Client: The target is a sulfatase-modifying factor protein from Sphingomonadaceae.

Target sequence: MLSIPWDQPATLIDLDGTTPVIGTIRDCAQHFAAFKPFAQAEARILLTQPVRREGRKTRTWILEPAEIQQLVDRLNSEG

Starting nanobody: QLQLVESGGGLVQAGGSMRLSCAASGTLTILIMGWHRQAPGKQRELVAIIAYLQTHYDDSVKGRFTISRDNTKNTVYLQMNSLKVEDTAVYYCAAITSSSNYDSSEFDYWGQGTQVTVSS

A model of the two together, with the target as the first chain:
């Protein structure tokens, strides 16, 4: 199970250059949920400290759309 | 393709200040920039990172070093204040780009390094 540092500073971007969301990992996941599907496909969360992902041996500095969707799903189940 | 060129290193007395610059050129979009350092006989360590307006610092430099970005010049700076002999190292600028392999725990692009020597 992914341990999520929800309060870590992070930035949500769309690689097509839209205005970034600057906040925490929680803030970024919440805003990602409101993106249109096309924008979601290009979205990335830029981390300030690397995180481990479930089923992977290495840490990452960037979360991809599938990983961000997992965060959104977790927020919804907890809310 | 991305090139990173560091400048600003040199000799400084303990307690002094120095500013390092990292100029980026190329067509790749840089997502995260970092400064690392390597002292003789030690492993390279992360000093500071910047991702847009978000920053993070190693505890050993917190409050003394400031990373910043000049968006008009595609340049990242490291302002180093209250320098200590222990800060002596080769300082490297590094980047993660939009085309980087995100499965790596390492930055994908590196400069050649600039020597910082702090004398007592």
């Amino acid at each position: 199970m992914l341990s999520i540092p929800w309060d870590q500073p992070a930035t949500l971007i769309d690689l097509d250059g839209t205005t970034p969301v600057i906040g925490t990992i929680r803030d970024c996941a919440q805003h990602f949920a409101a993106f249109k599907p096309f924008a979601q496909a290009e979205a990335r969360i830029l981390l300030t400290q690397p995180v481990r992902r479930e089923g992977r041996k290495t840490r990452t500095w960037i979360l991809e759309p599938a990983e961000i969707q997992q965060l959104v799903d977790r927020l919804n189940s907890e809310g | 393709q991305l090139q990173l060129v560091e400048s600003g290193g040199g000799l400084v007395q303990a307690g002094g200040s120095m500013r390092l610059s990292c100029a980026a050129s190329g067509t790749l979009t840089i997502l995260i920039m970092g400064w690392h350092r390597q002292a003789p006989g030690k492993q390279r360590e992360l000093v500071a990172i910047i991702a847009y307006l978000q920053t993070h610092y190693d505890d050993s430099v917190k409050g003394r070093f400031t990373i910043s970005r000049d968006n008009t010049k595609n340049t990242v700076y490291l302002q180093m204040n209250s320098l200590k002999v222990e800060d002596t190292a080769v300082y490297y600028c590094a980047a993660i780009t939009s085309s980087s392999n995100y499965d790596s725990s390492e930055f994908d692009y590196w400069g050649q390094g600039t020597q910082v020597t702090v004398s007592s």

Consultant: All structures and binding outcomes here are computed estimates, untested by experiment.

Client: Numbering each chain sequentially, what does Ile49→Arg in the binder's CDR2 do?

Consultant: Computed binding goes down. Ile49 rests against the target's Thr48 and Trp61, while the arginine variant cannot be placed reliably on the target. A long, charged side chain probably suits that largely nonpolar spot poorly. The starting design remains the parent sequence, the best so far and the base for further mutations.

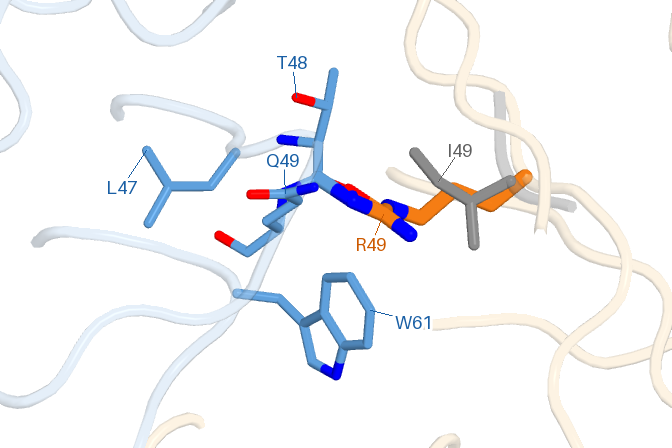
Ile49→Arg near target Thr48 and Trp61, with the old side chain gray, the new one orange and target residues blue. Only one of the repeated predictions is pictured each time, with dashes for its possible hydrogen bonds; the text counts only contacts that most of the models share.

Client: What about Phe107→Leu in CDR3?

Consultant: It ranks about the same, so Phe107 stays. Both side chains meet target Trp61, although the binder's framework Leu46 loses touch with that ring. Another hydrophobic residue can apparently stand in for phenylalanine.

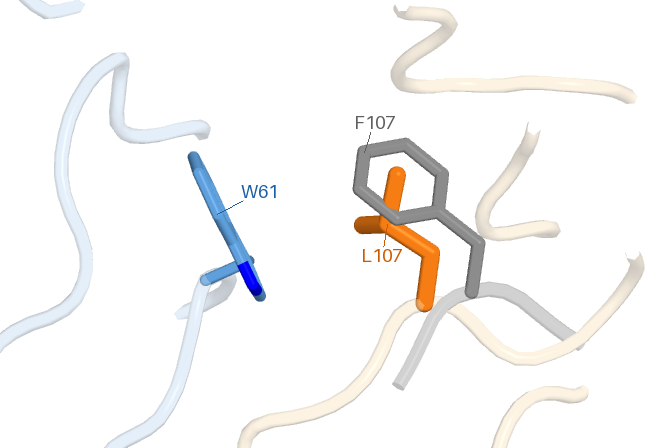
Phe107→Leu beside target Trp61.

Client: And Gln54→Ile in CDR2 with Tyr102→Met in CDR3?

Consultant: The pair ranks worse and is dropped. Gln54 lies against target Pro9 and Ile22 and hydrogen-bonds to the backbone of Ala10 and Gly23. Tyr102 contacts target Ile62 and Glu64, with a backbone hydrogen bond to Thr60. The variant yields no dependable complex. Isoleucine cannot make glutamine's side-chain hydrogen bonds, but either mutation could be responsible.

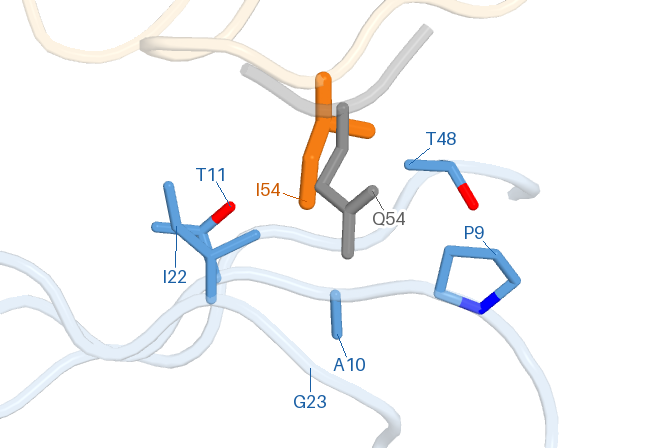
Gln54→Ile among target Pro9, Ala10, Ile22 and Gly23.

Client: How does Tyr102→Arg fare alone?

Consultant: Computed binding holds steady. Arginine gives up the contacts with target Ile62 and Glu64 and only grazes Thr60, which suggests that tyrosine's contacts are dispensable. The parent sequence is unchanged.

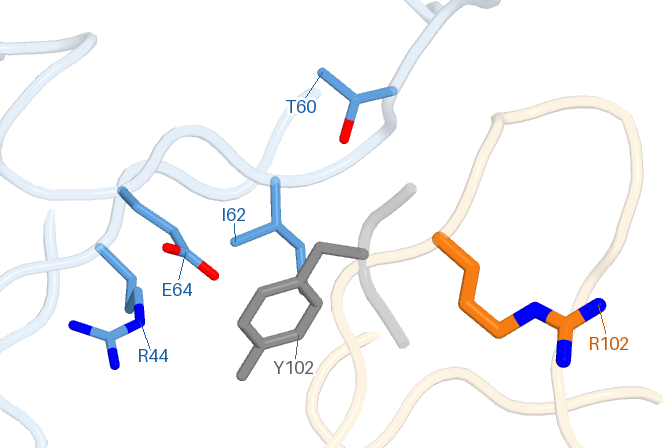
Tyr102→Arg near target Thr60, Ile62 and Glu64.

Client: This round pairs Ile49→Gln with Gln54→Ser, both in CDR2.

Consultant: That is predicted to diminish binding, and neither is kept. The model finds no trustworthy arrangement of the two proteins. Glutamine brings a polar group to the position facing target Thr48 and Trp61, while serine may be too short to reach the backbone of Ala10 and Gly23. Their effects cannot be separated.

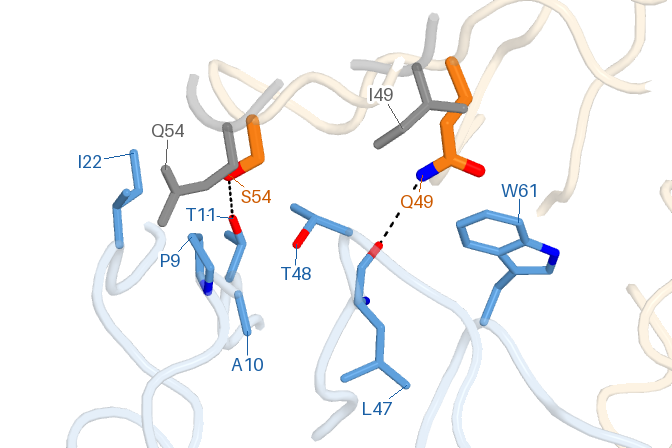
Ile49→Gln and Gln54→Ser with target Ala10, Ile22, Thr48 and Trp61.

Client: What happens with Leu53→Val in CDR2?

Consultant: Computed binding goes up, and Val53 enters the parent sequence. Both residues lean on target Ile22, so the contacts don't explain the gain. The shorter, beta-branched valine may fit the loop more comfortably.

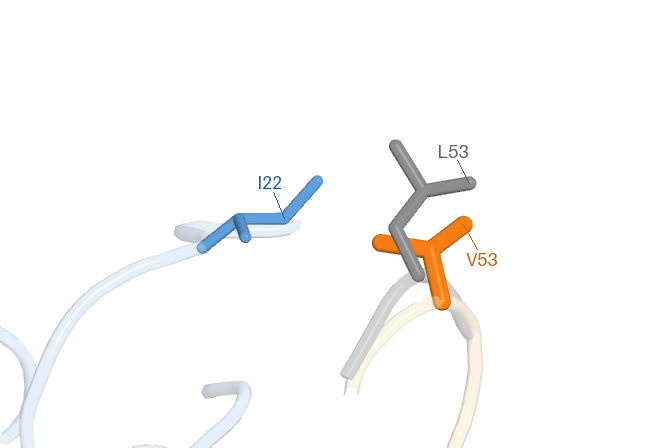
Leu53→Val beside target Ile22.

Client: And Tyr102→Val with Ser104→Glu in CDR3?

Consultant: They are level with the parent sequence by the score, and are not carried forward. In this parent, Tyr102 touches target Ile62 and Glu64, and its backbone bonds to Arg53 and Thr60. Valine's backbone bonds to Thr58 instead. Position 104 only skims the target with either residue, and binder Ser105 stops resting against target Arg59. The loop seems able to rearrange at little net cost.

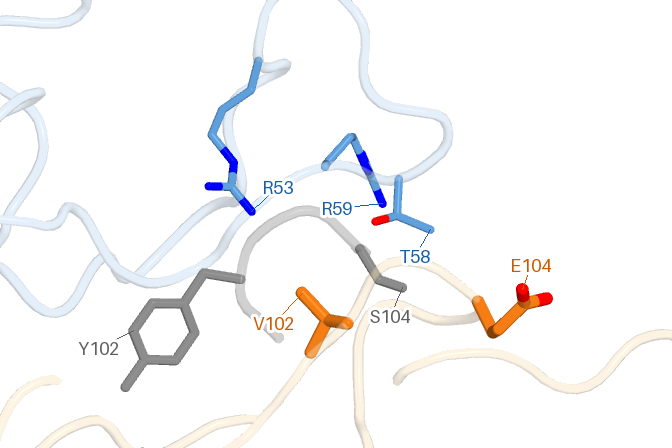
Tyr102→Val and Ser104→Glu near target Arg53, Thr58 and Arg59, with the old binder overlaid on the new pose.

Client: What does Gln54→Asp do in CDR2?

Consultant: The ranking hardly moves, so Gln54 stays. Aspartate keeps the hydrogen bond to the backbone of target Ala10 and adds one to Thr11, but loses Pro9, Ile22 and Gly23. Binder Ile32 and Ser105 also lose their packing against target Leu46 and Arg59, respectively. The new polar contact may offset those losses.

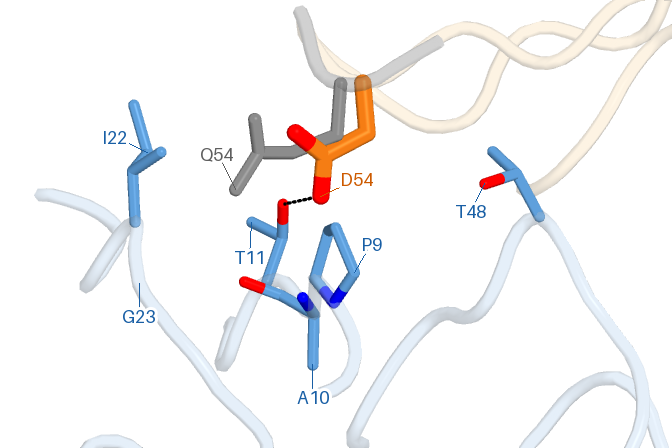
Gln54→Asp among target Pro9, Ala10, Thr11, Ile22 and Gly23.

Client: How about Tyr52→Met in the same loop?

Consultant: Predicted binding is essentially unchanged, and the parent sequence keeps tyrosine. Its ring covers target Thr11, Pro20 and Ile22, whereas methionine covers Thr11, Ile13 and Pro20. A sizable nonpolar side chain seems sufficient for this patch, even without a ring.

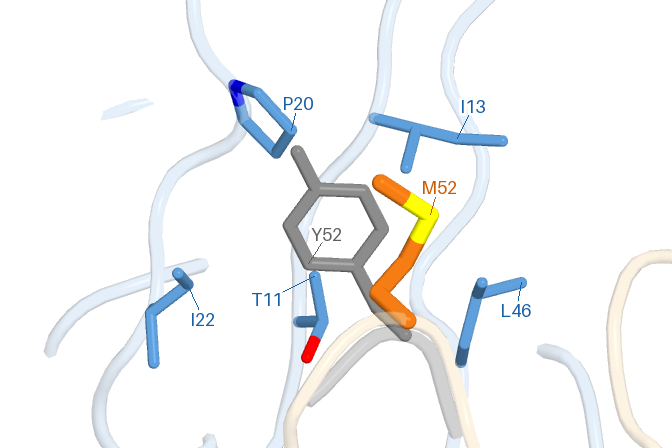
Tyr52→Met near target Thr11, Ile13, Pro20 and Ile22.

Client: And Ile32→Met in CDR1?

Consultant: It ties with the parent sequence and is set aside. Methionine retains isoleucine's contacts with target Leu46 and Trp61 and also reaches Leu47 and Ile62. Meanwhile, binder Tyr52 trades target Ile22 for Ile13 and Leu46. Touching more residues does not necessarily improve a design.

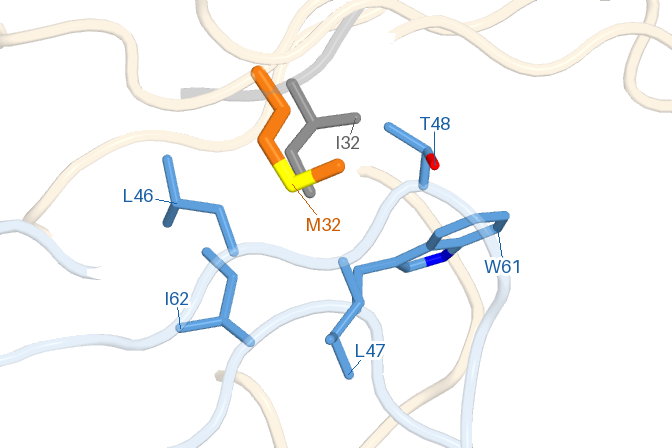
Ile32→Met among target Leu46, Leu47, Trp61 and Ile62.

Client: What comes of Ser105→Gln in CDR3?

Consultant: It is predicted to boost binding, so Gln105 joins Val53 in the parent sequence. Serine sits against target Arg59 and uses its backbone to hydrogen-bond with Arg59 and Trp61. Glutamine stays against Arg59 but replaces those bonds with one from its side chain to that arginine. Its longer polar reach may account for the gain.

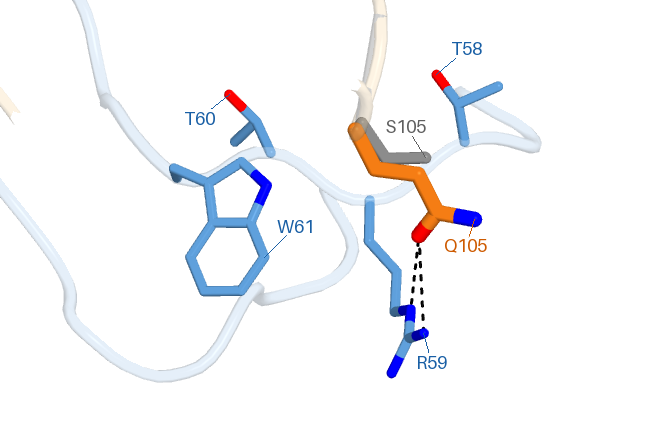
Ser105→Gln near target Arg59 and Trp61.

Client: What about His56→Ser in CDR2?

Consultant: That variant is inferior by the score, so His56 stays. Histidine spans target Thr48 and Gln49, while serine reaches only Thr48. Binder Gln54 also loses its packing against target Ala10. The small side chain probably leaves useful surface uncovered.

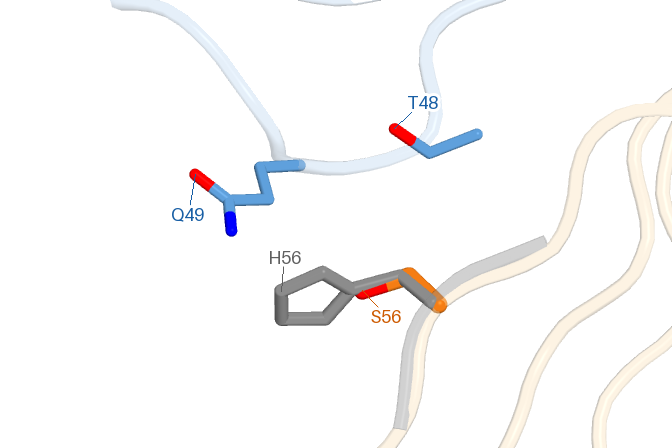
His56→Ser beside target Thr48 and Gln49.

Client: How does Ile49→Arg fare in the current parent sequence?

Consultant: It ranks far worse and is discarded. This time arginine has a modeled position, keeping isoleucine's contacts with target Thr48 and Trp61 and adding a hydrogen bond to the Thr48 backbone. However, binder Ile32 loses target Leu46. The new bond likely cannot repay the cost of crowding a bulky, charged group into this spot.

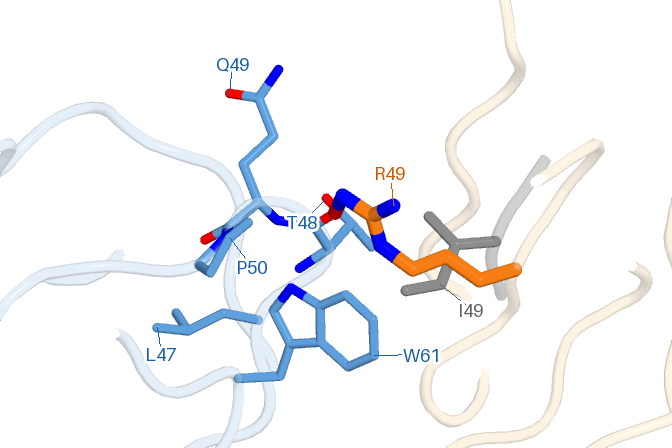
Ile49→Arg among target Thr48, Gln49, Pro50 and Trp61.

Client: And Tyr52→Asp in CDR2?

Consultant: Computed binding goes down sharply, so tyrosine is retained. Aspartate still touches target Thr11 but loses Pro20 and Ile22, and binder Gln54 no longer nestles against target Ala10. Since methionine is tolerated, the likely problem is a short, charged side chain facing a hydrophobic patch.

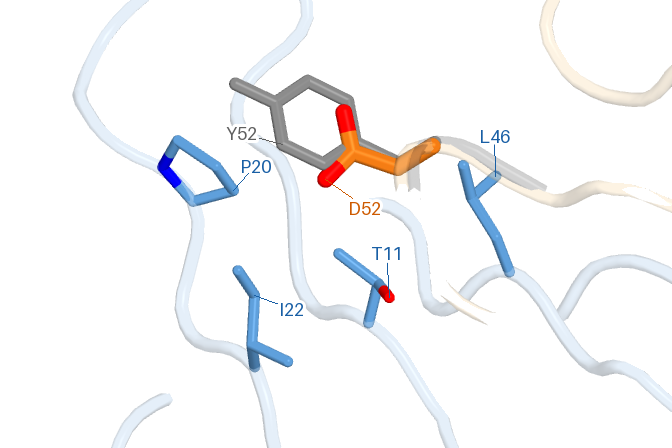
Tyr52→Asp near target Thr11, Pro20 and Ile22.

Client: This round combines Tyr102→Trp and Gln105→Asp in CDR3.

Consultant: The combination is superior by the score, and both enter the parent sequence. Tryptophan preserves tyrosine's contacts with target Thr60, Ile62 and Glu64, and its larger ring also reaches Arg44. Aspartate forms a salt bridge with target Arg59, touches Pro50 and restores the backbone hydrogen bonds to Arg59 and Trp61.

Elsewhere, binder Asp103 gains a hydrogen bond to target Thr58, while binder Ile32 and Gln54 lose packing against target Leu46 and Ala10, respectively. Both charge pairing and a broader ring could help, but neither mutation is tested alone.

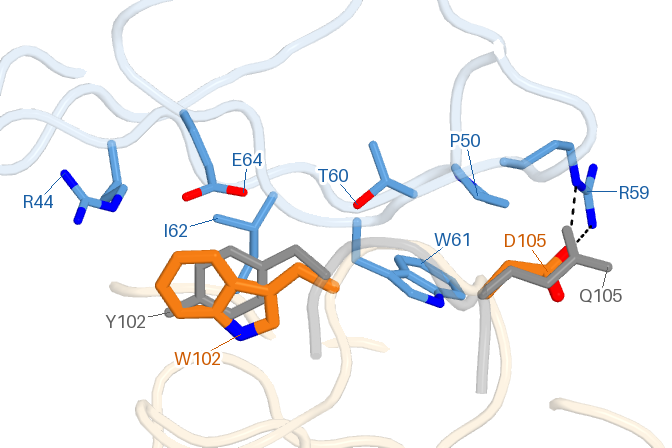
Tyr102→Trp and Gln105→Asp with target Arg44, Pro50, Arg59, Trp61 and Ile62.

Client: What about Leu31→Asn in CDR1 with Val53→Ile in CDR2?

Consultant: Together they are predicted to diminish binding greatly, and both are rejected. Leu31 fits against target Leu46 and Ile62, whereas asparagine merely brushes Leu46. Isoleucine keeps valine's contact with target Ile22. Binder Asp103 also loses a hydrogen bond to target Thr58, and binder Asp105 loses target Pro50. Lost hydrophobic contact at 31 is a plausible cause, but position 53 may contribute, since leucine also ranks below valine there.

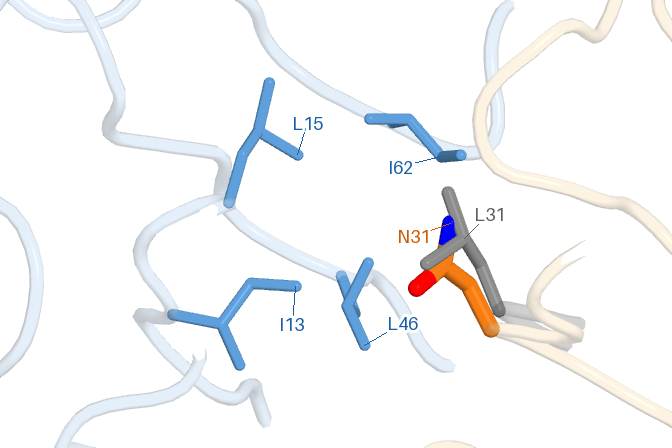
Leu31→Asn near target Leu15, Leu46 and Ile62.

Client: And His56→Tyr in CDR2 with Ser104→Glu in CDR3?

Consultant: This pair ranks far worse, leaving the parent sequence as it is. The contacts explain little: tyrosine meets target Thr48 and Gln49 as histidine does, position 104 stays at the fringe near target Arg59, and binder Asp105 loses target Pro50. Tyrosine may be too bulky, or glutamate may concentrate too much negative charge between binder Asp103 and Asp105. The earlier neutral pair containing Glu104 has serine at 105, so it cannot settle the question.

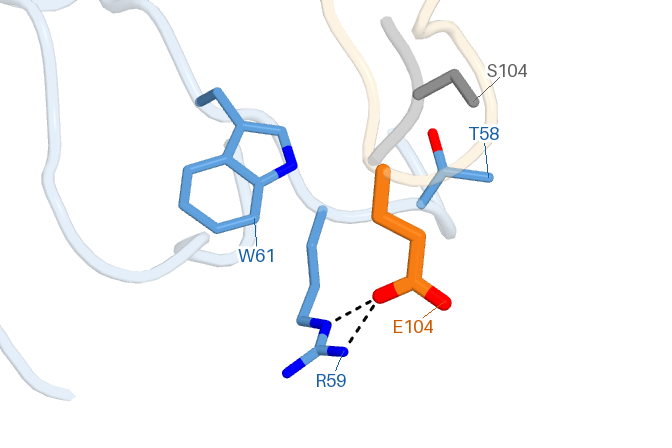
Ser104→Glu near target Thr58, Arg59 and Trp61.

Client: Which design comes out best overall?

Consultant: The one carrying Leu53→Val, Tyr102→Trp and Ser105→Asp relative to the start. It ranks far better than the starting nanobody, and its interface is predicted with confidence.

Final sequence: QLQLVESGGGLVQAGGSMRLSCAASGTLTILIMGWHRQAPGKQRELVAIIAYVQTHYDDSVKGRFTISRDNTKNTVYLQMNSLKVEDTAVYYCAAITSSSNWDSDEFDYWGQGTQVTVSS

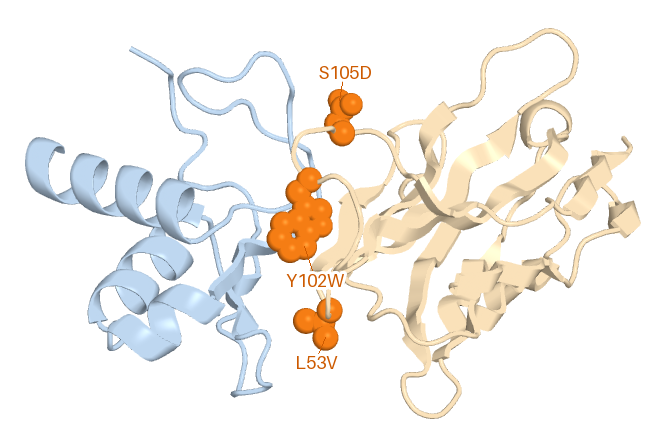
The whole final complex, with the target pale blue, the binder pale orange and the side chains that differ from the start as orange spheres.

Client: So what does this target want from a binder?

Consultant: The predictions favor a hydrophobic center with polar contacts around it. Target Trp61 is surrounded by binder Ile32, Leu46, Ile49, Ile96 and Phe107, while binder Leu31 covers target Leu46 and Ile62. In CDR2, they favor a large, mostly nonpolar residue at 52, compact valine at 53, a hydrogen-bonding residue such as glutamine or aspartate at 54, and histidine at 56.

In CDR3, the best design meets the target's basic loop with acids: binder Asp103 pairs with target Arg53 and Arg56, and binder Asp105 with target Arg59. Position 102 is fairly tolerant, with tryptophan favored in combination with Asp105.

The clearest things to avoid are arginine at 49, aspartate at 52 and serine at 56. Asn31 with Ile53, and Tyr56 with Glu104, are also strongly disfavored, though that evidence applies only to the pairs.